Target, a MalT-like TPR region domain-containing protein from a Candidatus Rokubacteria bacterium: MQPPRSGPFPYAPINRRPTITWPNGARLALWVIPNVETAHARHLLGDIESHPDRFDAESGEAHYRQALALAEPRGMRPLVAHCHLGLGKLYRRTGKREQAQEHLTTAATLYHEMDMRFWLEKAEVEMRYLS

Starting design, a 94-residue minibinder: DDDFDDNALKVKVDKNGIIYIRVNGQTFTFDINDIDPETEEKIKQLLLSGLKSGVAVLIIEDDDEEDSKYTEEVIELLKKILEKILGELEDEEQ

This is the structural model for those sequences.
Amino acid sequence: MQPPRSGPFPYAPINRRPTITWPNGARLALWVIPNVETAHARHLLGDIESHPDRFDAESGEAHYRQALALAEPRGMRPLVAHCHLGLGKLYRRTGKREQAQEHLTTAATLYHEMDMRFWLEKAEVEMRYLS
Amino acid sequence: DDDFDDNALKVKVDKNGIIYIRVNGQTFTFDINDIDPETEEKIKQLLLSGLKSGVAVLIIEDDDEEDSKYTEEVIELLKKILEKILGELEDEEQ
């Protein structure tokens, strides 16, 4: 009856997740959810490709969206919010105002729900620049 | 501001080409002019350890000084290494 890690339970950072559900086979179960590191790596590549000194909007967007596609079904809500922040900043820089507003609002909503005040402030600053 | 440093990947390069990588609360140093394959592998394992600990964001610090001439090289190095990590992770997921 207890759902797997993608069920109704809130996302926990990877260093806390392996302790909740599995008996001694938990190491195999961790490998059964193998895309956590992949989602984080995709997000970091998005950040790299969004850096002003080597800006590659198309690749950065693709990596953020790939990270988001992995994170959402796995309930990785902090990473989901970070992906939306990254996309929002990227769309603001590339002049796509409506898409930037949608992603930044989503990020701010998620950060607020998770009480991630440092990141909420970052998203709100970005939204002010958009206006 | 510093509340999230323990979970951020921070990279800085100074005017002499020394790379400072902070991950998991520790700082490691490398010389951009002395990156051989063994050193590159060490950096890769360092980044991978951060990914496994839930590193959330990358912060590459720009300095206002002239040491920005190495920043693009550092970005290329990090991209190369992360692409290797991603390829290895996707192979393991088969």

The site is largely helical. It presents the target's hydrophobic Leu44, Leu45 and Ile48 among several histidines and charged residues such as Glu37, Arg42 and Arg54. The binder meets it with helix 1, strand 4 and the long helix 2. Every structure and binding outcome here comes from computation, with nothing measured. Each candidate is compared with the baseline, the best design up to that point.

## Leu51→Asn

Can Leu51→Asn be expected to benefit binding? No, it is predicted to be detrimental. In binder helix 1, leucine rests against the target's His40, Ala41 and Leu44, whereas asparagine reaches only His40. A shorter, polar side chain probably covers this mostly nonpolar patch poorly, so leucine stays.

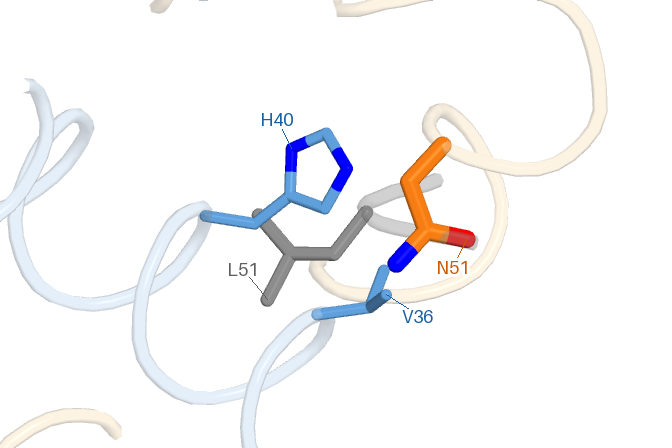
Leu51→Asn near the target's Val36 and His40, with the old binder laid onto the new pose, the old side chain gray, the new one orange and target residues blue. The close-ups each come from a single predicted structure, whose polar contacts are dashed; the discussion ignores those that don't recur across predictions.

## Lys52→Arg

Is the Lys52→Arg candidate better, worse or tied? It is predicted to tie. The helix 1 lysine already lies against the target's Glu37, and arginine adds a salt bridge to that contact. Either long, positive side chain seems to suit this acidic neighbor, and the baseline keeps lysine.

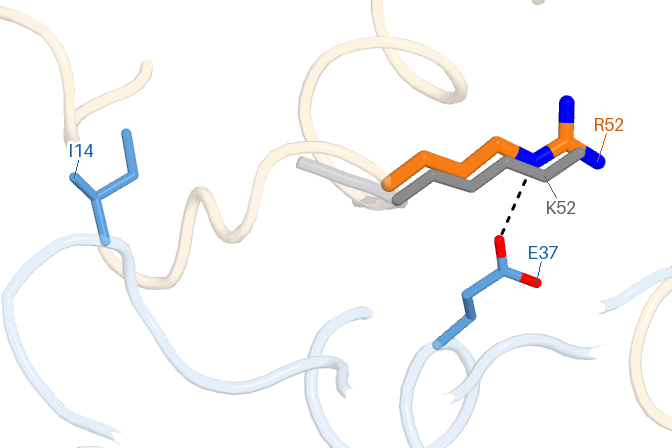
Lys52→Arg with the target's Ile14 and Glu37.

## Val57→Thr

Does the Val57→Thr candidate retain less affinity than the baseline? No, it is predicted to hold more. On strand 4, threonine keeps valine's contacts with the target's His82 and Trp119 and adds His43. Binder helix 2 also gains packing against the target's Ala41 and Leu45. Threonine has nearly valine's shape, and its hydroxyl may be more at home among histidines. This candidate becomes the baseline.

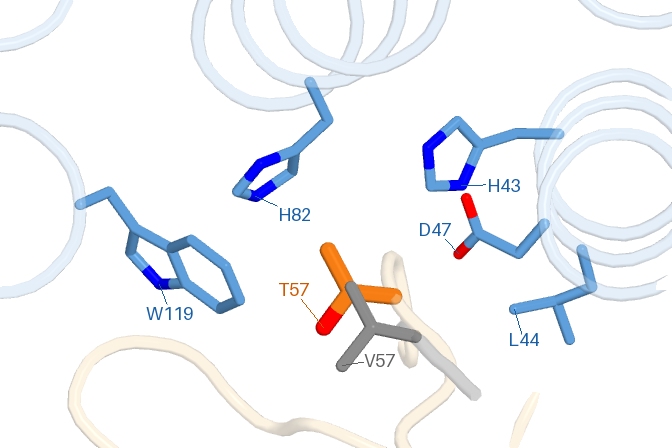
Val57→Thr among the target's His43, His82 and Trp119.

## Glu90→Lys

How would binding shift if the binder took on Glu90→Lys? It would probably not shift. The helix 2 glutamate forms a salt bridge with the target's Arg42, while lysine finds no lasting partner. That bridge apparently contributes little, as is common for ion pairs exposed to water. The mutation is not kept.

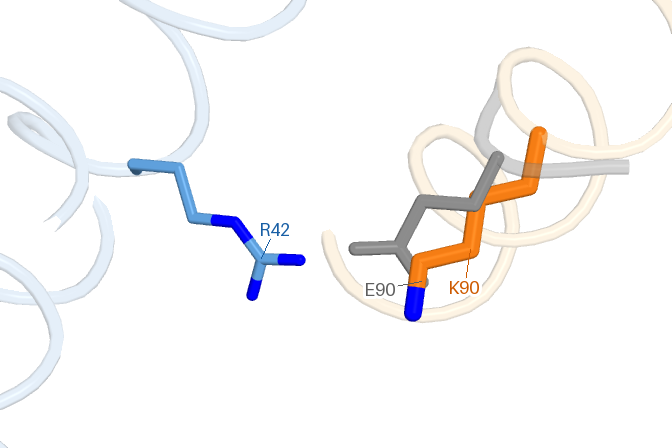
Glu90→Lys with the target's Arg42.

## Thr57→Leu

Does Thr57→Leu hurt binding? Yes, the prediction is that it does. Leucine loses threonine's hold on the target's His43, His82 and Trp119. The neighboring binder residues Ala56 and Leu58 also lose their backbone hydrogen bonds to the target's His43 and Asp47. The larger side chain may unseat the strand, so threonine remains.

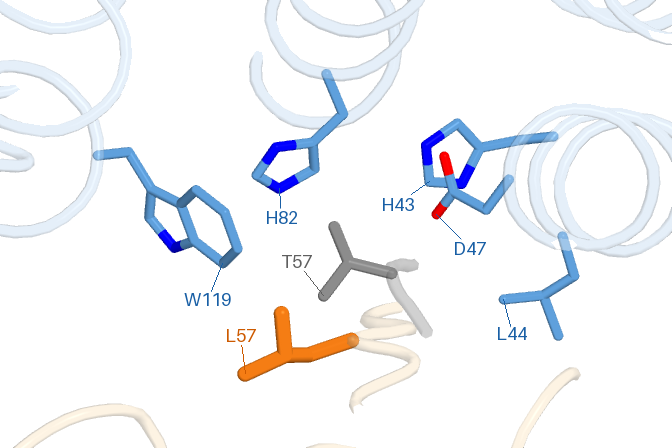
Thr57→Leu near the target's His43, Asp47, His82 and Trp119.

## Lys52→Asp

What happens to affinity when Lys52→Asp is introduced? Predicted affinity falls sharply. Lysine's packing against the target's Glu37 gives way to two negative charges close together. Since arginine is tolerated here, charge repulsion is a likely explanation, perhaps compounded by aspartate's short reach. Lysine stays.

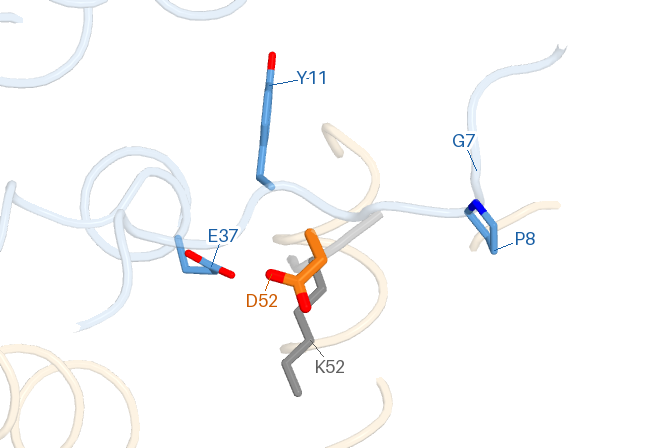
Lys52→Asp with the target's Tyr11 and Glu37.

## Ala56→Tyr

Can Ala56→Tyr be regarded as beneficial? No, it is modelled as detrimental. Tyrosine preserves this strand residue's backbone hydrogen bond to the target's His43 and adds packing on His40 and His82. However, binder Lys79 and Leu86 lose contact with the target's Leu45, and Leu86 with Ala41 too. The bulky ring may gain local contacts at the expense of helix 2, and it is not adopted.

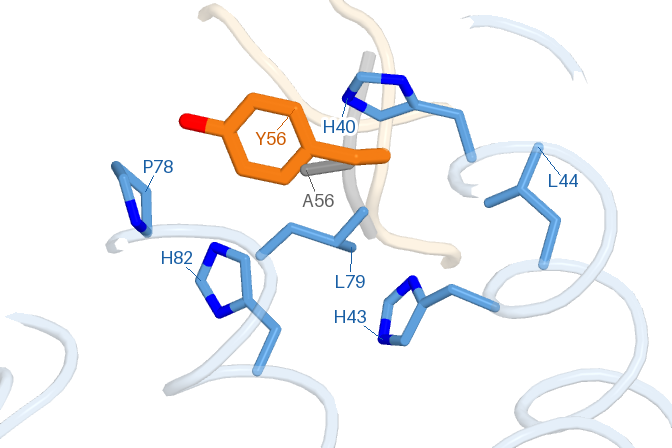
Ala56→Tyr among the target's His40, His43 and His82.

## Leu51→Met

Where does Leu51→Met land: better, worse or tied? Far worse, by prediction. Methionine touches the same target residues as leucine, His40, Ala41 and Leu44, although binder Lys79 loses the target's Leu45. These contacts hardly explain so large a drop. Taken with asparagine, the result suggests that leucine's branched shape matters along with its hydrophobicity, and leucine is retained.

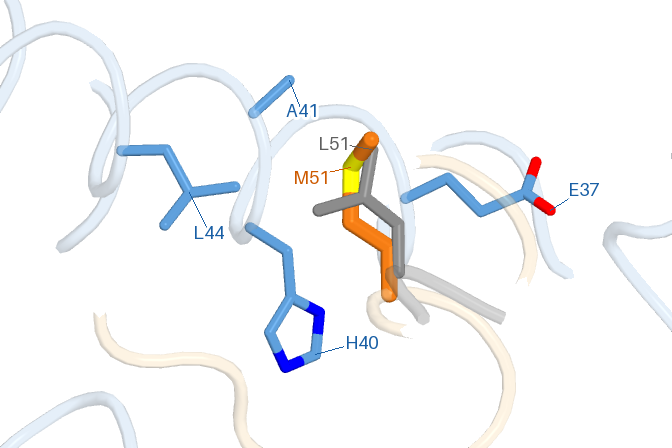
Leu51→Met by the target's His40, Ala41 and Leu44, with the old binder laid onto the new pose.

## Leu48→Arg

Does the Leu48→Arg candidate have less affinity than the baseline? No, it is predicted to have much more. This helix 1 leucine makes no consistent target contact, but arginine packs against the target's Glu37 and forms a salt bridge with it.

The surrounding contacts rearrange too. The target's His40 gains backbone hydrogen bonds with binder Leu51 and Gly54, plus packing from Val55. Three binder-to-target contacts disappear: Leu51 with Leu44, Ala56 with His43, and Thr57 with Trp119. The new charge pair plausibly anchors helix 1 and the following loop. This candidate, carrying Leu48→Arg/Val57→Thr, is the new baseline.

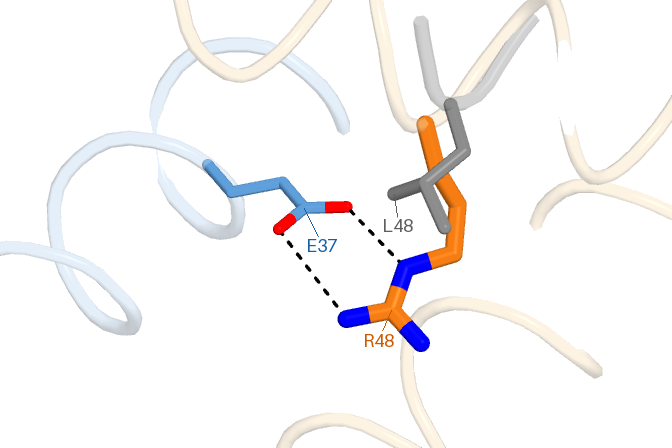
Leu48→Arg with the target's Glu37.

## Leu78→Glu

How would binding respond to Leu78→Glu? It would likely weaken a great deal. The helix 2 leucine packs against the target's Ile48, which glutamate only grazes, and binder Leu51 and Val55 lose contacts with the target's His40. A carboxylate is probably a poor replacement beside a hydrocarbon side chain. The baseline stands.

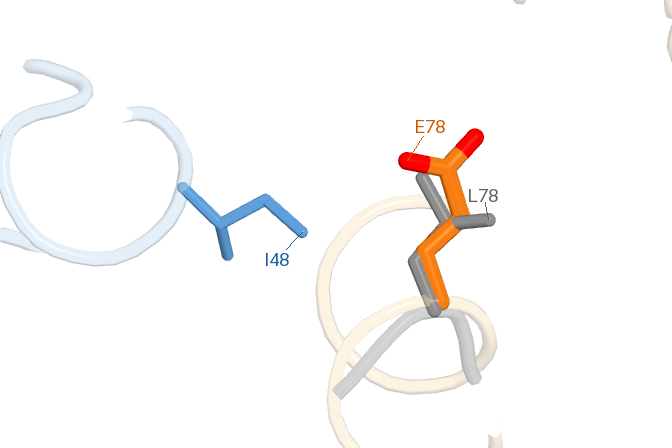
Leu78→Glu with the target's Ile48.

## Ala56→Ser

Does Ala56→Ser harm binding? No, predicted binding is essentially unchanged. Alanine now rests on the target's Leu44. Serine touches the target's His40 and makes backbone hydrogen bonds with His43 and Leu44, but binder Gly54 and Val55 lose their contacts with His40. Gains and losses may cancel. The position seems to accept small residues more readily than tyrosine, and alanine stays.

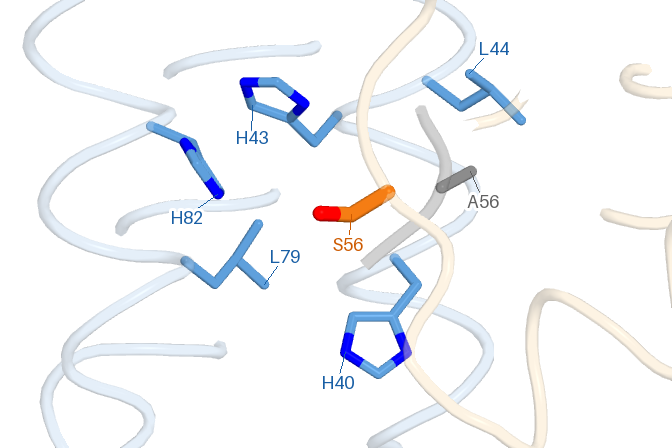
Ala56→Ser near the target's His40, His43 and Leu44.

## Ile85→Val

What does Ile85→Val do to affinity? Computed affinity holds steady. Both side chains, on helix 2, merely brush the target's Glu37, so trimming one carbon probably costs little, even though two nearby packing contacts disappear. Isoleucine is kept.

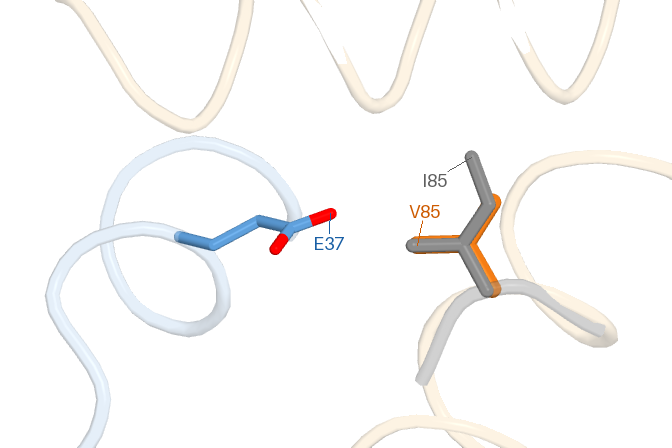
Ile85→Val with the target's Glu37.

## Glu93→Gln

Can Glu93→Gln be counted as a benefit? No, it is predicted to be inconsequential. At the end of helix 2, the baseline's glutamate only skims the target's Pro34, Asn35 and Thr38. Glutamine packs on Pro34 and hydrogen-bonds to Asn35, but contacts so near a chain end may be too mobile to matter. The baseline is unchanged.

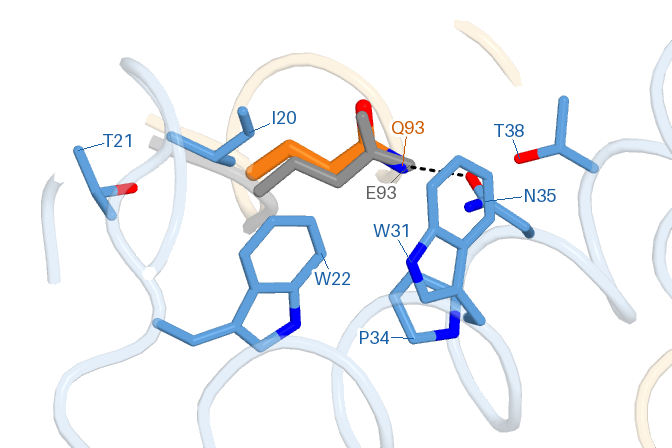
Glu93→Gln near the target's Pro34, Asn35 and Thr38.

## Leu82→Glu

Is Leu82→Glu an improvement, a setback or a tie? It is a large predicted setback. This helix 2 leucine sits against the target's Ala41, Leu44 and Leu45. Glutamate touches all three and adds Ile48, yet it presumably pays heavily for shedding water to lie among nonpolar groups. Binder Leu51, Gly54 and Val55 also lose contacts with the target's His40. Leucine remains.

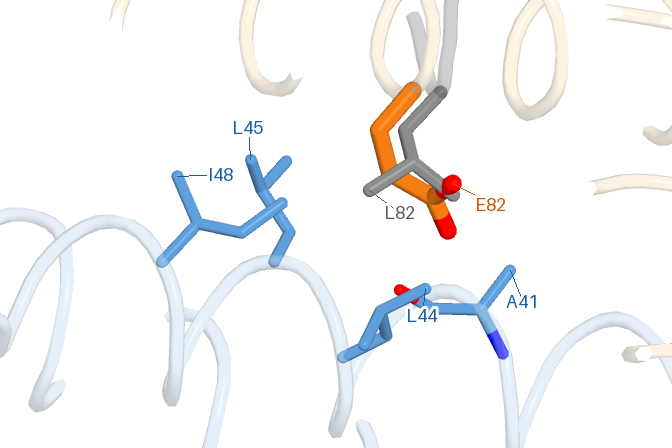
Leu82→Glu against the target's Ala41, Leu44, Leu45 and Ile48.

## Glu93→Lys

Does the Glu93→Lys candidate give up any affinity? No, it is expected to retain about the same. Like glutamate, lysine makes only glancing contact with the target's Asn35 and Thr38. Negative, neutral and positive residues all fare alike here, suggesting a peripheral position. Glutamate stays.

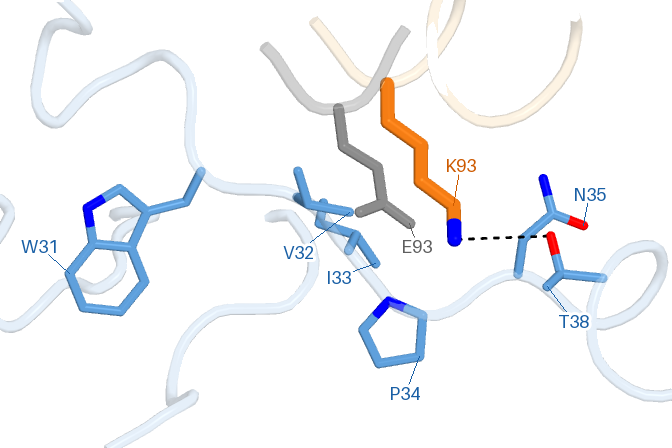
Glu93→Lys near the target's Asn35 and Thr38.

## Ile60→Ala

How would binding change with Ile60→Ala? It would likely weaken greatly. On strand 4, isoleucine packs against the target's His51, which alanine scarcely reaches. Binder Lys79 and Leu82 also lose the target's Ile48 and Ala41, respectively. The large side chain probably both covers the histidine ring and supports nearby packing, so it is kept.

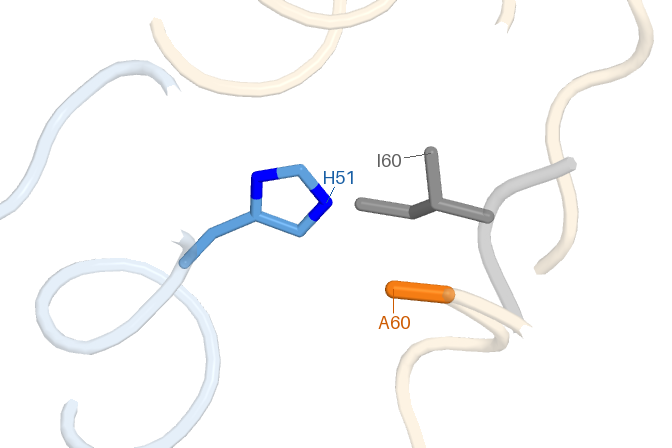
Ile60→Ala by the target's His51, with the old binder laid onto the new pose.

## Val55→Arg

Does Val55→Arg hurt binding? Yes, badly, according to the prediction. This loop valine nestles among the target's His40, Leu79 and His82. Arginine manages only a light touch on His40, and binder Leu51 loses its backbone hydrogen bond to that residue. The niche appears to suit a compact nonpolar group better than a long charged one. Valine stays.

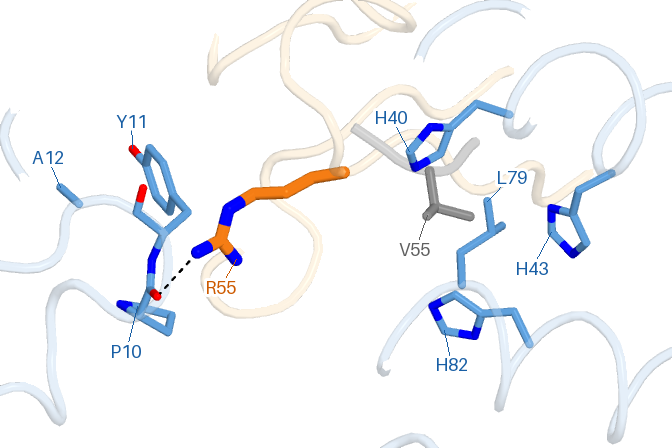
Val55→Arg near the target's His40, Leu79 and His82.

## Ile60→Gly

What becomes of affinity with Ile60→Gly? Predicted affinity falls. Glycine gives up isoleucine's contact with the target's His51, and binder Lys79 again loses the target's Ile48. As with alanine, missing bulk is the likely cause, though the contacts do not explain why glycine's penalty is milder. The baseline holds.

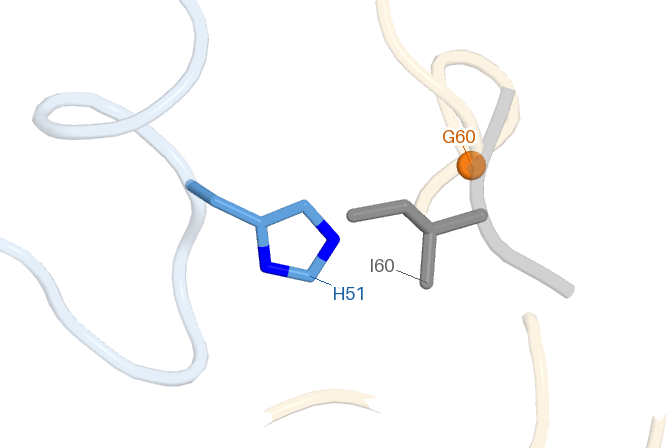
Ile60→Gly with the target's His51.

## Leu89→His

Can Leu89→His be considered beneficial? No, its predicted effect is negligible. Late in helix 2, leucine packs against the target's Pro34, Glu37 and Thr38. Histidine keeps the first two, loses Thr38 and adds a hydrogen bond to Glu37. The exchange looks roughly even at this partly polar spot, and it is not carried forward.

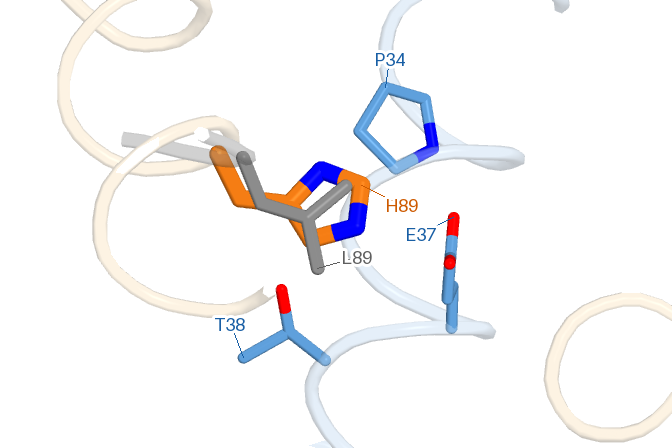
Leu89→His by the target's Pro34, Glu37 and Thr38.

## What the target wants

The best design carries Leu48→Arg/Val57→Thr and is predicted to bind far better than the start, with a confidently modelled interface.

Its sequence: DDDFDDNALKVKVDKNGIIYIRVNGQTFTFDINDIDPETEEKIKQLLRSGLKSGVATLIIEDDDEEDSKYTEEVIELLKKILEKILGELEDEEQ

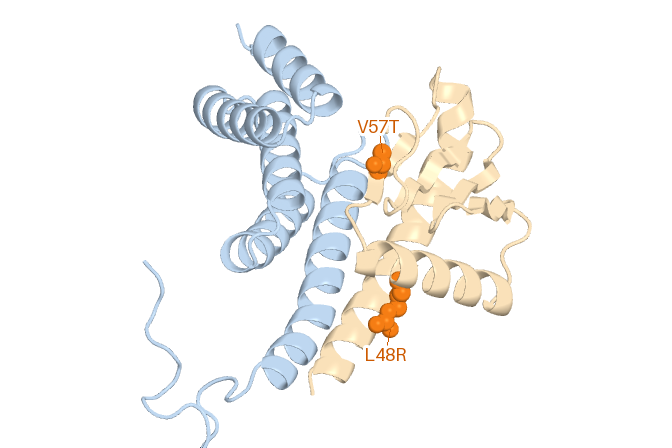
The final complex, with the target pale blue, the binder pale orange and the side chains that differ from the start as orange spheres.

The predictions favor a hydrophobic center, with binder Leu78 and Leu82 covering the target's Ala41, Leu44, Leu45 and Ile48. Around it, they favor leucine at binder position 51 against the target's His40 and Ala41, valine at 55 among His40, Leu79 and His82, and a bulky isoleucine at 60 against His51. Facing the target's Glu37, they favor positive charge: arginine at binder position 48, and lysine or arginine at 52.

On the binder's strand, small residues do best at 56 and threonine at 57, although Thr57 has no steady target contact in the final model. Binder positions 85, 89, 90 and 93 tolerate the substitutions tried, and new hydrogen bonds at 89 and 93 bring no predicted gain.

The predictions argue against acidic residues at binder positions 52, 78 and 82, extra bulk at 55 through 57, shrinking Ile60, and replacing Leu51 even with the similarly hydrophobic methionine.